# Designing a minibinder against a tick ML domain protein

An arginine projects from a strand of the putative ML domain protein of Rhipicephalus, with a leucine on either side of it in the sequence. An 89-residue helical minibinder was modelled against this strand and the neighbouring loops.

Target sequence: MNVDALAVFILVATLSAATAQIRNISFKNCGGTVKSVLIEPCSSEPCSIKRGDTARISMAFTSDQHSRTLRVGISAVLEDDLELRLPTTDTDGCRRRGIQCPIQQGADYTFKYDLEVKPIYPRLNTTAKLKLTGEKGTAACVLFPVRLV

Starting binder sequence: LYEELKKNMKEYFKENKSDESEQDELLIMLYMLGGDEDSELSEEELERFDNYFKKYYKENPEKTFDDFIKEGLKKFLKVLFYIIFFYFL

Here is the predicted structure of the unmutated complex.
């Protein structure tokens, strides 16, 4: 292997390993004014999230309410509209989520959520539902397909 | 409603001397099907749920999440029907 071929191989390997792909995904709106959903890592849709990895989700939305509180709900929506809430210990959208509460009507926010996919979770192809709820009801809600691999 | 059902399921476990695995399975199903945005798990409860899933798939490596849900839903509905019939009526 000559020096140029080795350098290209190392560069390609480091670029593949060092860069997580951020993808602006297609989503279905189920409430609020959602401008975009970014998921990292996501090389293609449906996003494939390896068990043991963390999916980093960013949702940009415009608030339609003043609210001192913001609650976070994440669910898997199976066929026949069976909704299964994901186990969580922290539903506070105002702490460590990129949101400074109170949220203000007409203001733009970027909600950030790190979803740990534990290695013990099963492989699953489903629709994820991400919902933010303020004092006056749903502030943002999106549905998007995902694969757990 | 979730907290009421959770309380009643714990009484059911006492009366029927349910083992820990059965209790965890049913409480998982209750949370997933009946929880809302105000329903949080304690760190202890989350660890118990994670340990249950770890054991379930270690013992049943061929089973899928659909298998877990189908099997768990049958057991859950039976217990839920018992609770509604005898504890709320």
């Amino acid at each position: 292997m000559n020096v140029d071929a080795l350098a290209v191989f190392i560069l390609v390997a480091t670029l593949s390993a060092a860069t997580a792909q951020i993808r602006n995904i297609s989503f279905k709106n189920c409430g609020g004014t959602v401008k975009s959903v970014l998921i990292e890592p996501c090389s293609s849709e449906p996003c494939s999230i390896k068990r043991g990895d963390t999916a980093r989700i960013s949702m940009a939305f415009t608030s339609d309410q003043h609210s001192r509180t913001l609650r976070v709900g994440i669910s898997a929506v199976l066929e026949d509209d069976l909704e299964l809430r994901l186990p969580t210990t922290d539903t506070d959208g105002c702490r460590r989520r990129g949101i400074q509460c109170p949220i203000q009507q007409g203001a733009d926010y970027t909600f950030k959520y790190d979803l740990e996919v534990k290695p013990i979770y099963p492989r699953l192809n489903t629709t994820a539902k991400l919902k933010l709820t303020g004092e006056k009801g749903t502030a943002a809600c999106v549905l998007f397909p995902v694969r757990l691999v | 409603l979730y907290e009421e059902l959770k309380k009643n399921m714990k009484e059911y476990f006492k009366e029927n001397k349910s083992d820990e695995s059965e209790q965890d399975e049913l409480l998982i199903m209750l949370y997933m099907l009946g929880g809302d945005e105000d329903s949080e798990l304690s760190e202890e409860e989350l660890e118990r749920f994670d340990n249950y899933f770890k054991k379930y798939y270690k013992e049943n490596p061929e089973k899928t999440f659909d298998d877990f849900i189908k099997e768990g839903l049958k057991k859950f509905l039976k217990v839920l029907f018992y609770i509604i019939f005898f504890y709320f009526l």

In the starting model, binder helix 2 and the following loop lay along that arginine, Arg85, and the target segment from Leu84 to Thr91. Helices 3 and 4 reached toward target Pro122. All structures here were computed, and each gain or loss reflects a prediction about the interface rather than a measured affinity. Each variant was compared with the parent sequence, meaning the best design up to that point.

## 1. Variant I28P, K54A

Combining I28P in helix 2 with K54A in helix 3 gave a large predicted loss. Binder Ile28 had made no lasting target contact, while Lys54 had rested against target Ile120. The variant could not be placed reliably on the target. Proline lacks the amide hydrogen that a helix needs, so distortion of helix 2 is a plausible cause.

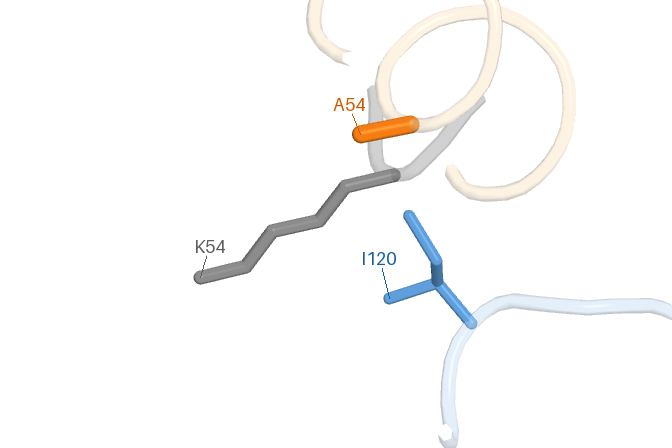
Binder mutation K54A beside target Ile120, with the old side chain gray, the new one orange and the target blue. These views use one predicted model apiece and draw its polar contacts as dashes; only those that persist from model to model count as bonds in the text.

## 2. Variant Y31N, D36G, E37N

The mutations Y31N, D36G and E37N produced a large predicted loss. Tyr31 of binder helix 2 had lain against target Arg85 and Pro87 and hydrogen-bonded to the Leu86 backbone. In the binder loop, the backbones of Asp36 and Glu37 had bonded to target Arg85 and Thr91, respectively. No dependable complex emerged, perhaps because the aromatic ring and two negative charges disappeared together.

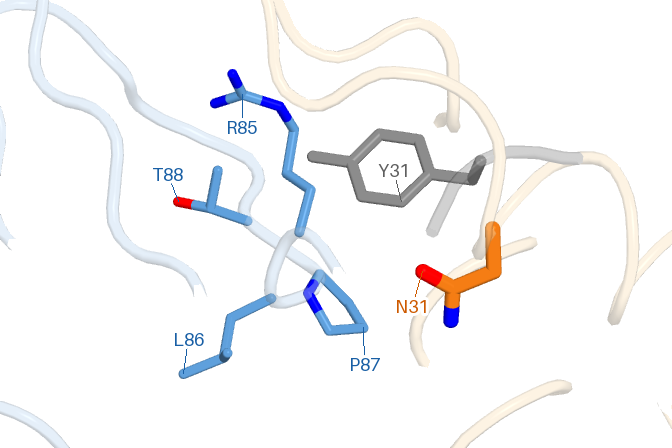
Y31N, superimposed on the parent pose, with target Arg85, Leu86, Pro87 and Thr88.

## 3. Variant Y57L

On its own, Y57L in helix 3 caused a large predicted loss. Binder Tyr57 had covered target Pro122, and with leucine the binder's position became uncertain. Aromatic rings stack well against proline, which suggests that this site needed a flat face that a branched side chain could not supply.

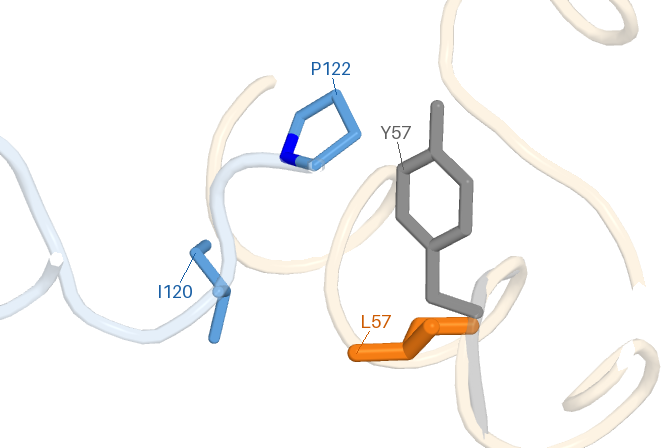
Y57L, overlaid on the parent pose, near target Ile120 and Pro122.

## 4. Variant M32E, D38E, E43N

With M32E, D38E and E43N, the predicted loss was large. Met32 of binder helix 2 had pressed against target Leu84, loop residue Asp38 had formed a salt bridge with target Arg71, and Glu43 of helix 3 had touched target Thr89. The variant had no well-defined binding mode. A charge beside Leu84 was a likely liability, although the other mutations may have contributed.

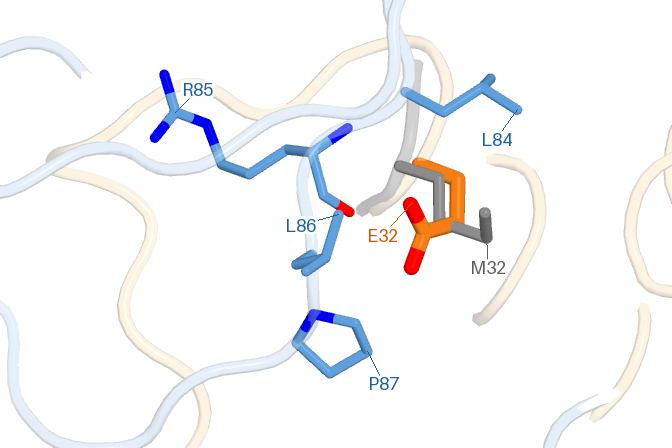
M32E, superimposed on the parent pose, with target Leu84 through Pro87.

## 5. Variant E37K

The loop mutation E37K led to a large predicted loss. Binder Glu37 had leaned on target Arg71 while its backbone bonded to Thr91, but the lysine variant yielded no trustworthy arrangement. With target Arg71 and Arg85 both nearby, repulsion of the new positive charge is a reasonable explanation.

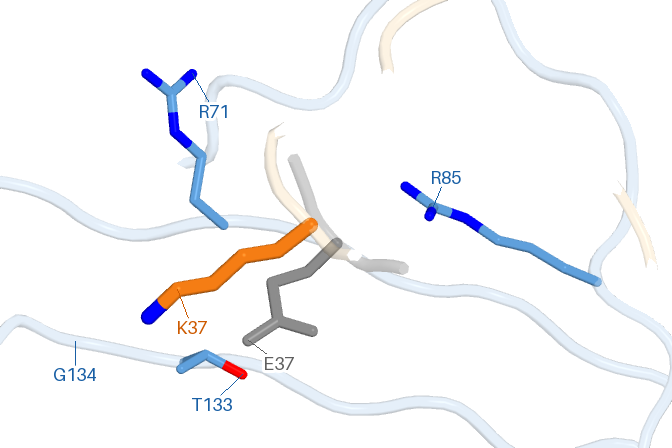
E37K among target Arg71, Arg85, Thr133 and Gly134.

## 6. Variant Y52F

Y52F, which removed a hydroxyl group from helix 3, brought a predicted gain and entered the parent sequence. Neither ring made persistent contact with the target. Elsewhere, binder Glu40 came against target Asp90, and binder Leu46 lost contact with target Pro87. These shifts do not clearly explain the gain.

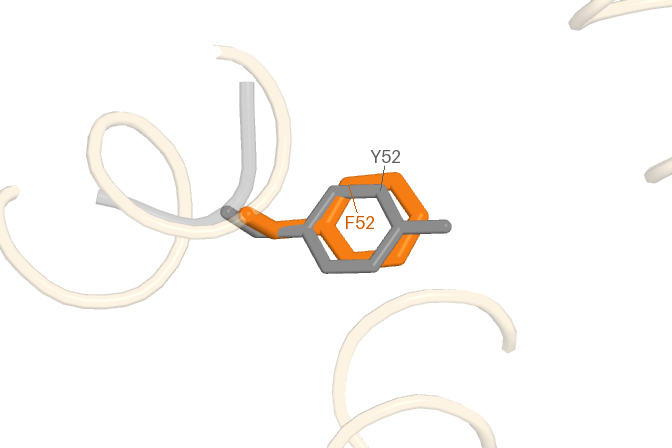
Y52F, with no target residue near enough to be drawn.

## 7. Variant Y31E

Introducing Y31E into the new parent sequence resulted in a large predicted loss. Binder Tyr31 had contacted target Arg85 and Pro87 and, in this parent, hydrogen-bonded to the Thr88 backbone. Glutamate still touched Pro87 and formed a salt bridge with Arg85, but lacked that hydrogen bond. An ion pair apparently could not replace the reach and broad surface of tyrosine.

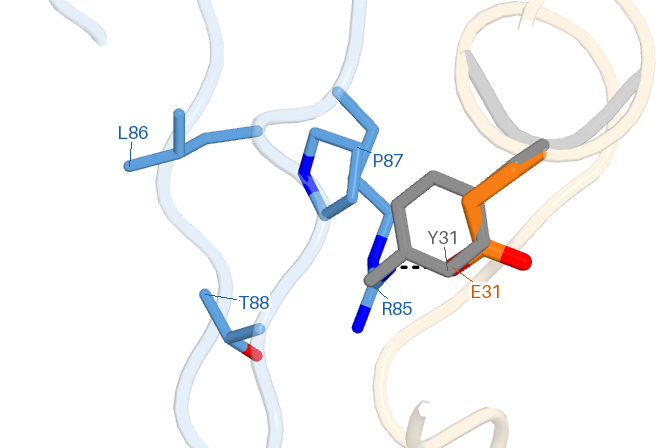
Y31E beside target Arg85, Leu86, Pro87 and Thr88.

## 8. Variant E40P, K54A, D66E

Together, E40P, K54A and D66E yielded a predicted gain, and all three were carried forward. Binder Glu40 had formed a salt bridge with target Arg71 and hydrogen bonds with Thr91, but sat close to the like-charged Asp90. Pro40 contacted only target Thr89. Binder Ala54 still met target Ile120, while position 66 in helix 4 lost its glancing contact with target Leu78.

Binder Tyr31 and Glu43 gained hydrogen bonds to the target's Leu86 backbone and Thr89, respectively, and Leu46 returned to target Pro87. Binder Asp36 and Glu37 lost bonds to target Arg85 and Thr133. Proline may have relieved repulsion and stiffened the loop, but no mutation was isolated. The tolerance of K54A here pointed toward I28P as the problem in variant 1.

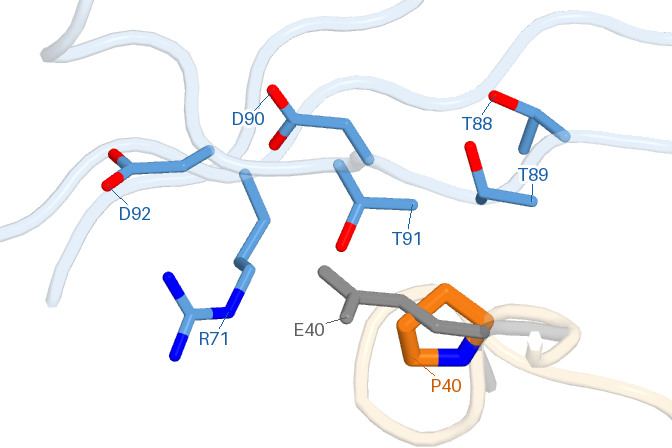
E40P with target Arg71 and the segment from Thr88 to Asp92.

## 9. Variant L33A, L46Q

Pairing L33A in helix 2 with L46Q in helix 3 incurred a large predicted loss. Alanine only grazed target Leu84, against which binder Leu33 had rested. Gln46 stayed against target Pro87 and Thr89 and added a hydrogen bond to the Thr88 backbone, while binder Tyr31 and Glu43 lost theirs to target Thr88 and Thr89. The new bond probably failed to offset these losses and the reduced nonpolar surface.

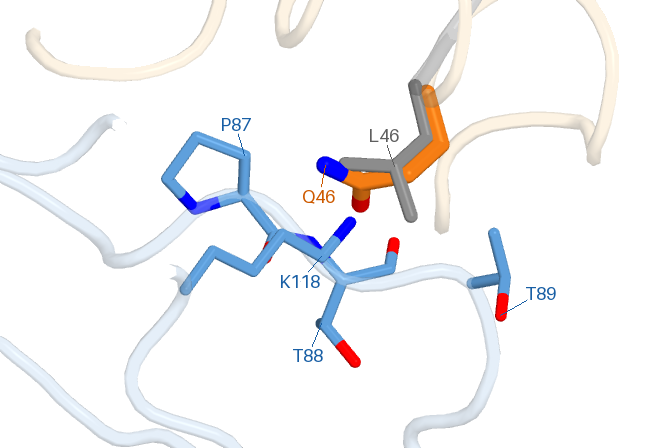
L46Q near target Pro87, Thr88, Thr89 and Lys118.

## 10. Variant M32V, E37D, L41P

The variant carrying M32V, E37D and L41P showed a large predicted loss. Binder Val32 retained contact with target Leu84 and added Pro87, while Asp37 kept the parent's salt bridge to target Arg85 but no longer reached Gly73. In the loop, Pro41 lost the backbone hydrogen bond that Leu41 had shared with target Thr88. Hydrogen bonds from binder Tyr31 and Glu43 also vanished. Disrupted backbone pairing is a plausible cause, though the mutations were not separated.

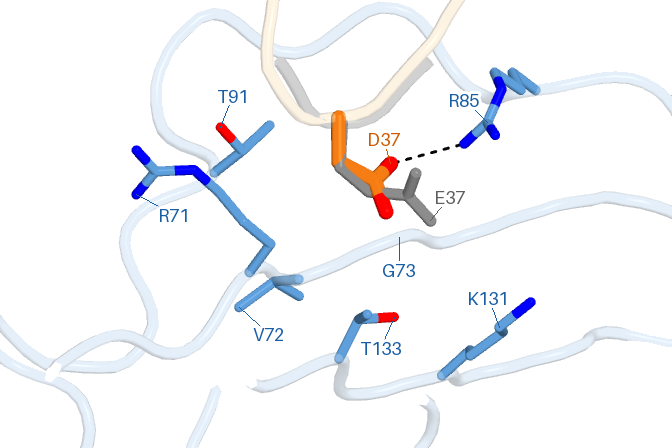
E37D with surrounding target residues, including Arg71, Gly73, Arg85 and Thr91.

## 11. Variant F65Y

F65Y added a hydroxyl group in helix 4, and a large predicted loss followed. Both rings nestled among target Leu78, Leu84, Pro122 and Leu124. Elsewhere, binder Tyr31 lost its bond to target Thr88, and binder Asp50 parted from target Ile120. The nonpolar patch presumably offered the hydroxyl no partner to compensate for leaving water.

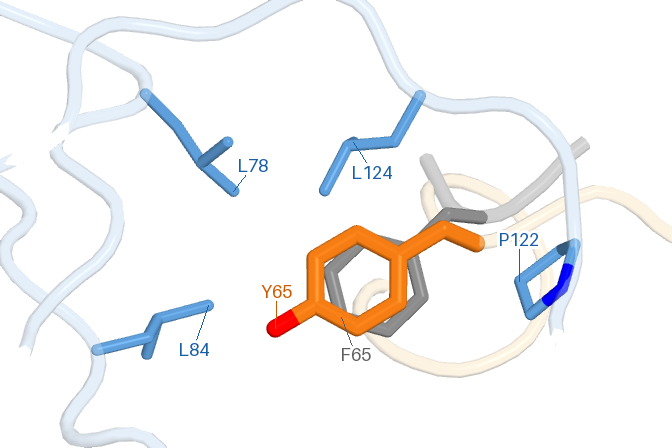
F65Y among target Leu78, Leu84, Pro122 and Leu124.

## 12. Variant M32E

Tested alone, M32E gave a large predicted loss. Binder Met32 had combined side-chain contact with target Leu84 and backbone pairing with Arg85, whereas the glutamate variant could not be positioned with confidence. This single mutation was therefore sufficient for a loss, probably because it brought a carboxylate against a hydrophobic surface.

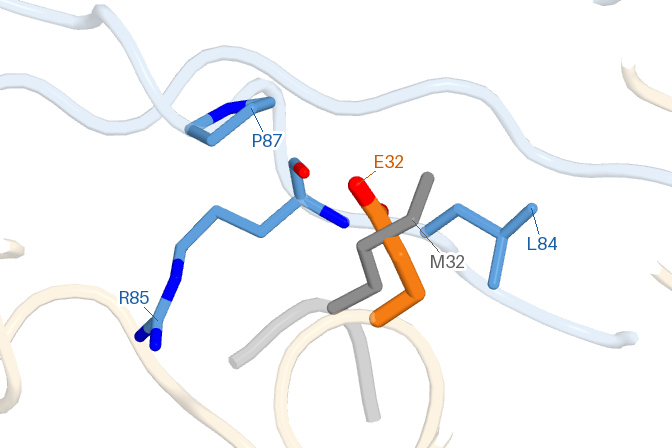
M32E beside target Leu84, Arg85 and Pro87.

## 13. Variant Y31E, L41H

For Y31E with L41H, the outcome was a large predicted loss. Binder Tyr31 and Leu41 had both touched target Pro87 and hydrogen-bonded to the adjacent target backbone. No convincing complex remained. Because Y31E had already been unfavorable alone, the effect of histidine could not be judged.

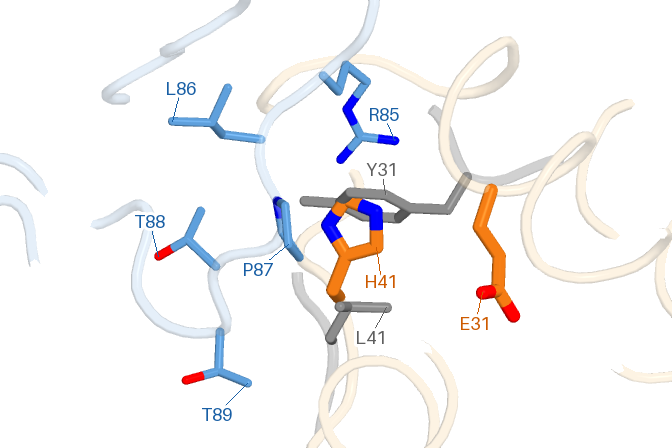
L41H and Y31E along target Arg85 through Thr89.

## 14. Variant E37K, D38H, D50G

E37K, D38H and D50G replaced three acidic residues and caused a large predicted loss. Binder Glu37, Asp38 and Asp50 had formed salt bridges with target Arg85, Arg71 and Lys118, respectively, and Asp50 had also bonded to target Tyr121. The variant's placement was unresolved. Lost charge complementarity would agree with variant 5, although glycine may also have weakened helix 3.

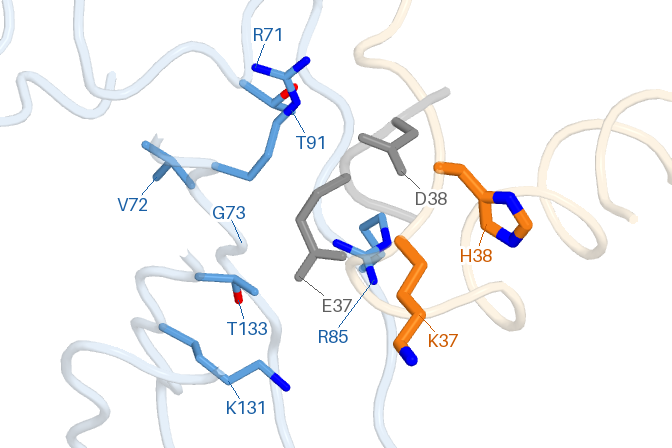
E37K and D38H, overlaid on the parent pose, with target residues including Arg71, Arg85 and Thr91.

## 15. Variant D67E, G72S

The helix 4 mutations D67E and G72S produced a predicted gain, and both joined the parent sequence. Neither position engaged the target consistently before or after, and binder Tyr31 lost its bond to target Thr88, so the contacts do not account for the result. Glutamate and serine generally suit helices better than aspartate and glycine, and either might have steadied the fold.

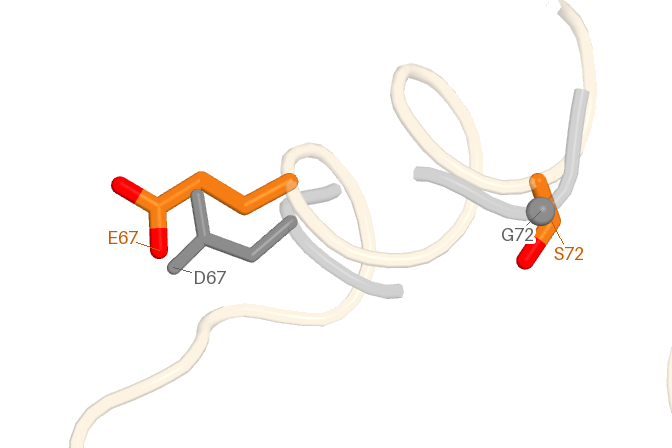
D67E and G72S, with no target residue close enough to appear.

## 16. Variant L33H, L46V

Adding L33H and L46V led to a large predicted loss. Binder His33 kept the contact with target Leu84 and added Leu82, while Val46 met target Pro87 and Thr89 as leucine had. The contacts alone gave no explanation. As in variant 9, a more polar or shorter side chain may have fitted less well than leucine.

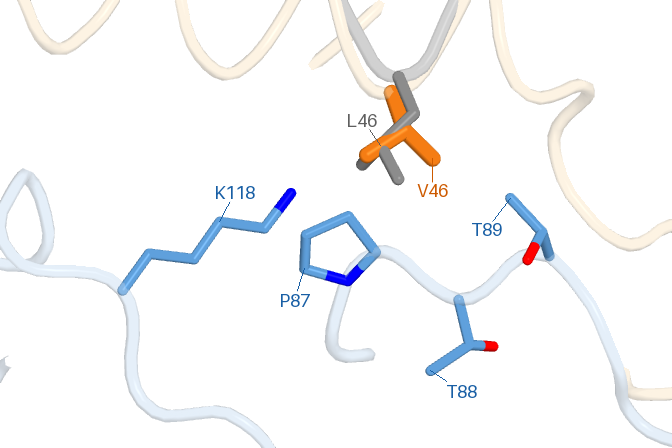
L46V near target Pro87, Thr88, Thr89 and Lys118.

## The final design

Variant 15 was the best overall. It carried E40P, Y52F, K54A, D66E, D67E and G72S, and showed a large predicted gain over the starting design, with a confidently modelled interface.

Final binder sequence: LYEELKKNMKEYFKENKSDESEQDELLIMLYMLGGDEDSPLSEEELERFDNFFAKYYKENPEKTFEEFIKESLKKFLKVLFYIIFFYFL

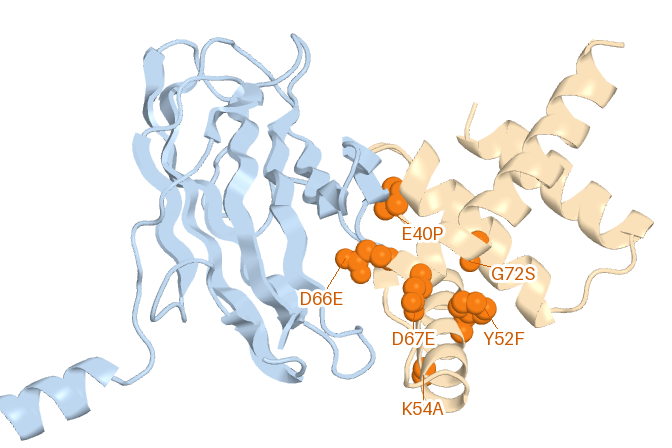
The final complex, with the target pale blue, the binder pale orange and side chains that differ from the start as orange spheres.

## What the target asks of a binder

The predictions favored aromatic binder residues at three positions, each tested by a single mutation: Tyr31 against target Arg85 and Pro87, Tyr57 against Pro122, and Phe65 in the leucine-rich patch. They also favored nonpolar Met32 beside target Leu84. Leucines at binder positions 33, 41 and 46 appeared useful, though they were changed only in combination.

Around this core, the favored designs paired their backbone with target Arg85 and Thr88 and presented acidic Glu37, Asp38 and Asp50 to the target's basic residues, with the clearest evidence at position 37. The predictions disfavored glutamate at binder positions 31 and 32, lysine at 37, leucine at 57 and a hydroxyl at 65. Proline accompanied a gain at loop position 40, but losses within helix 2 and at backbone-paired position 41. Every predicted gain preserved the aromatic and hydrophobic core of the interface and came with changes at its edge or away from the target.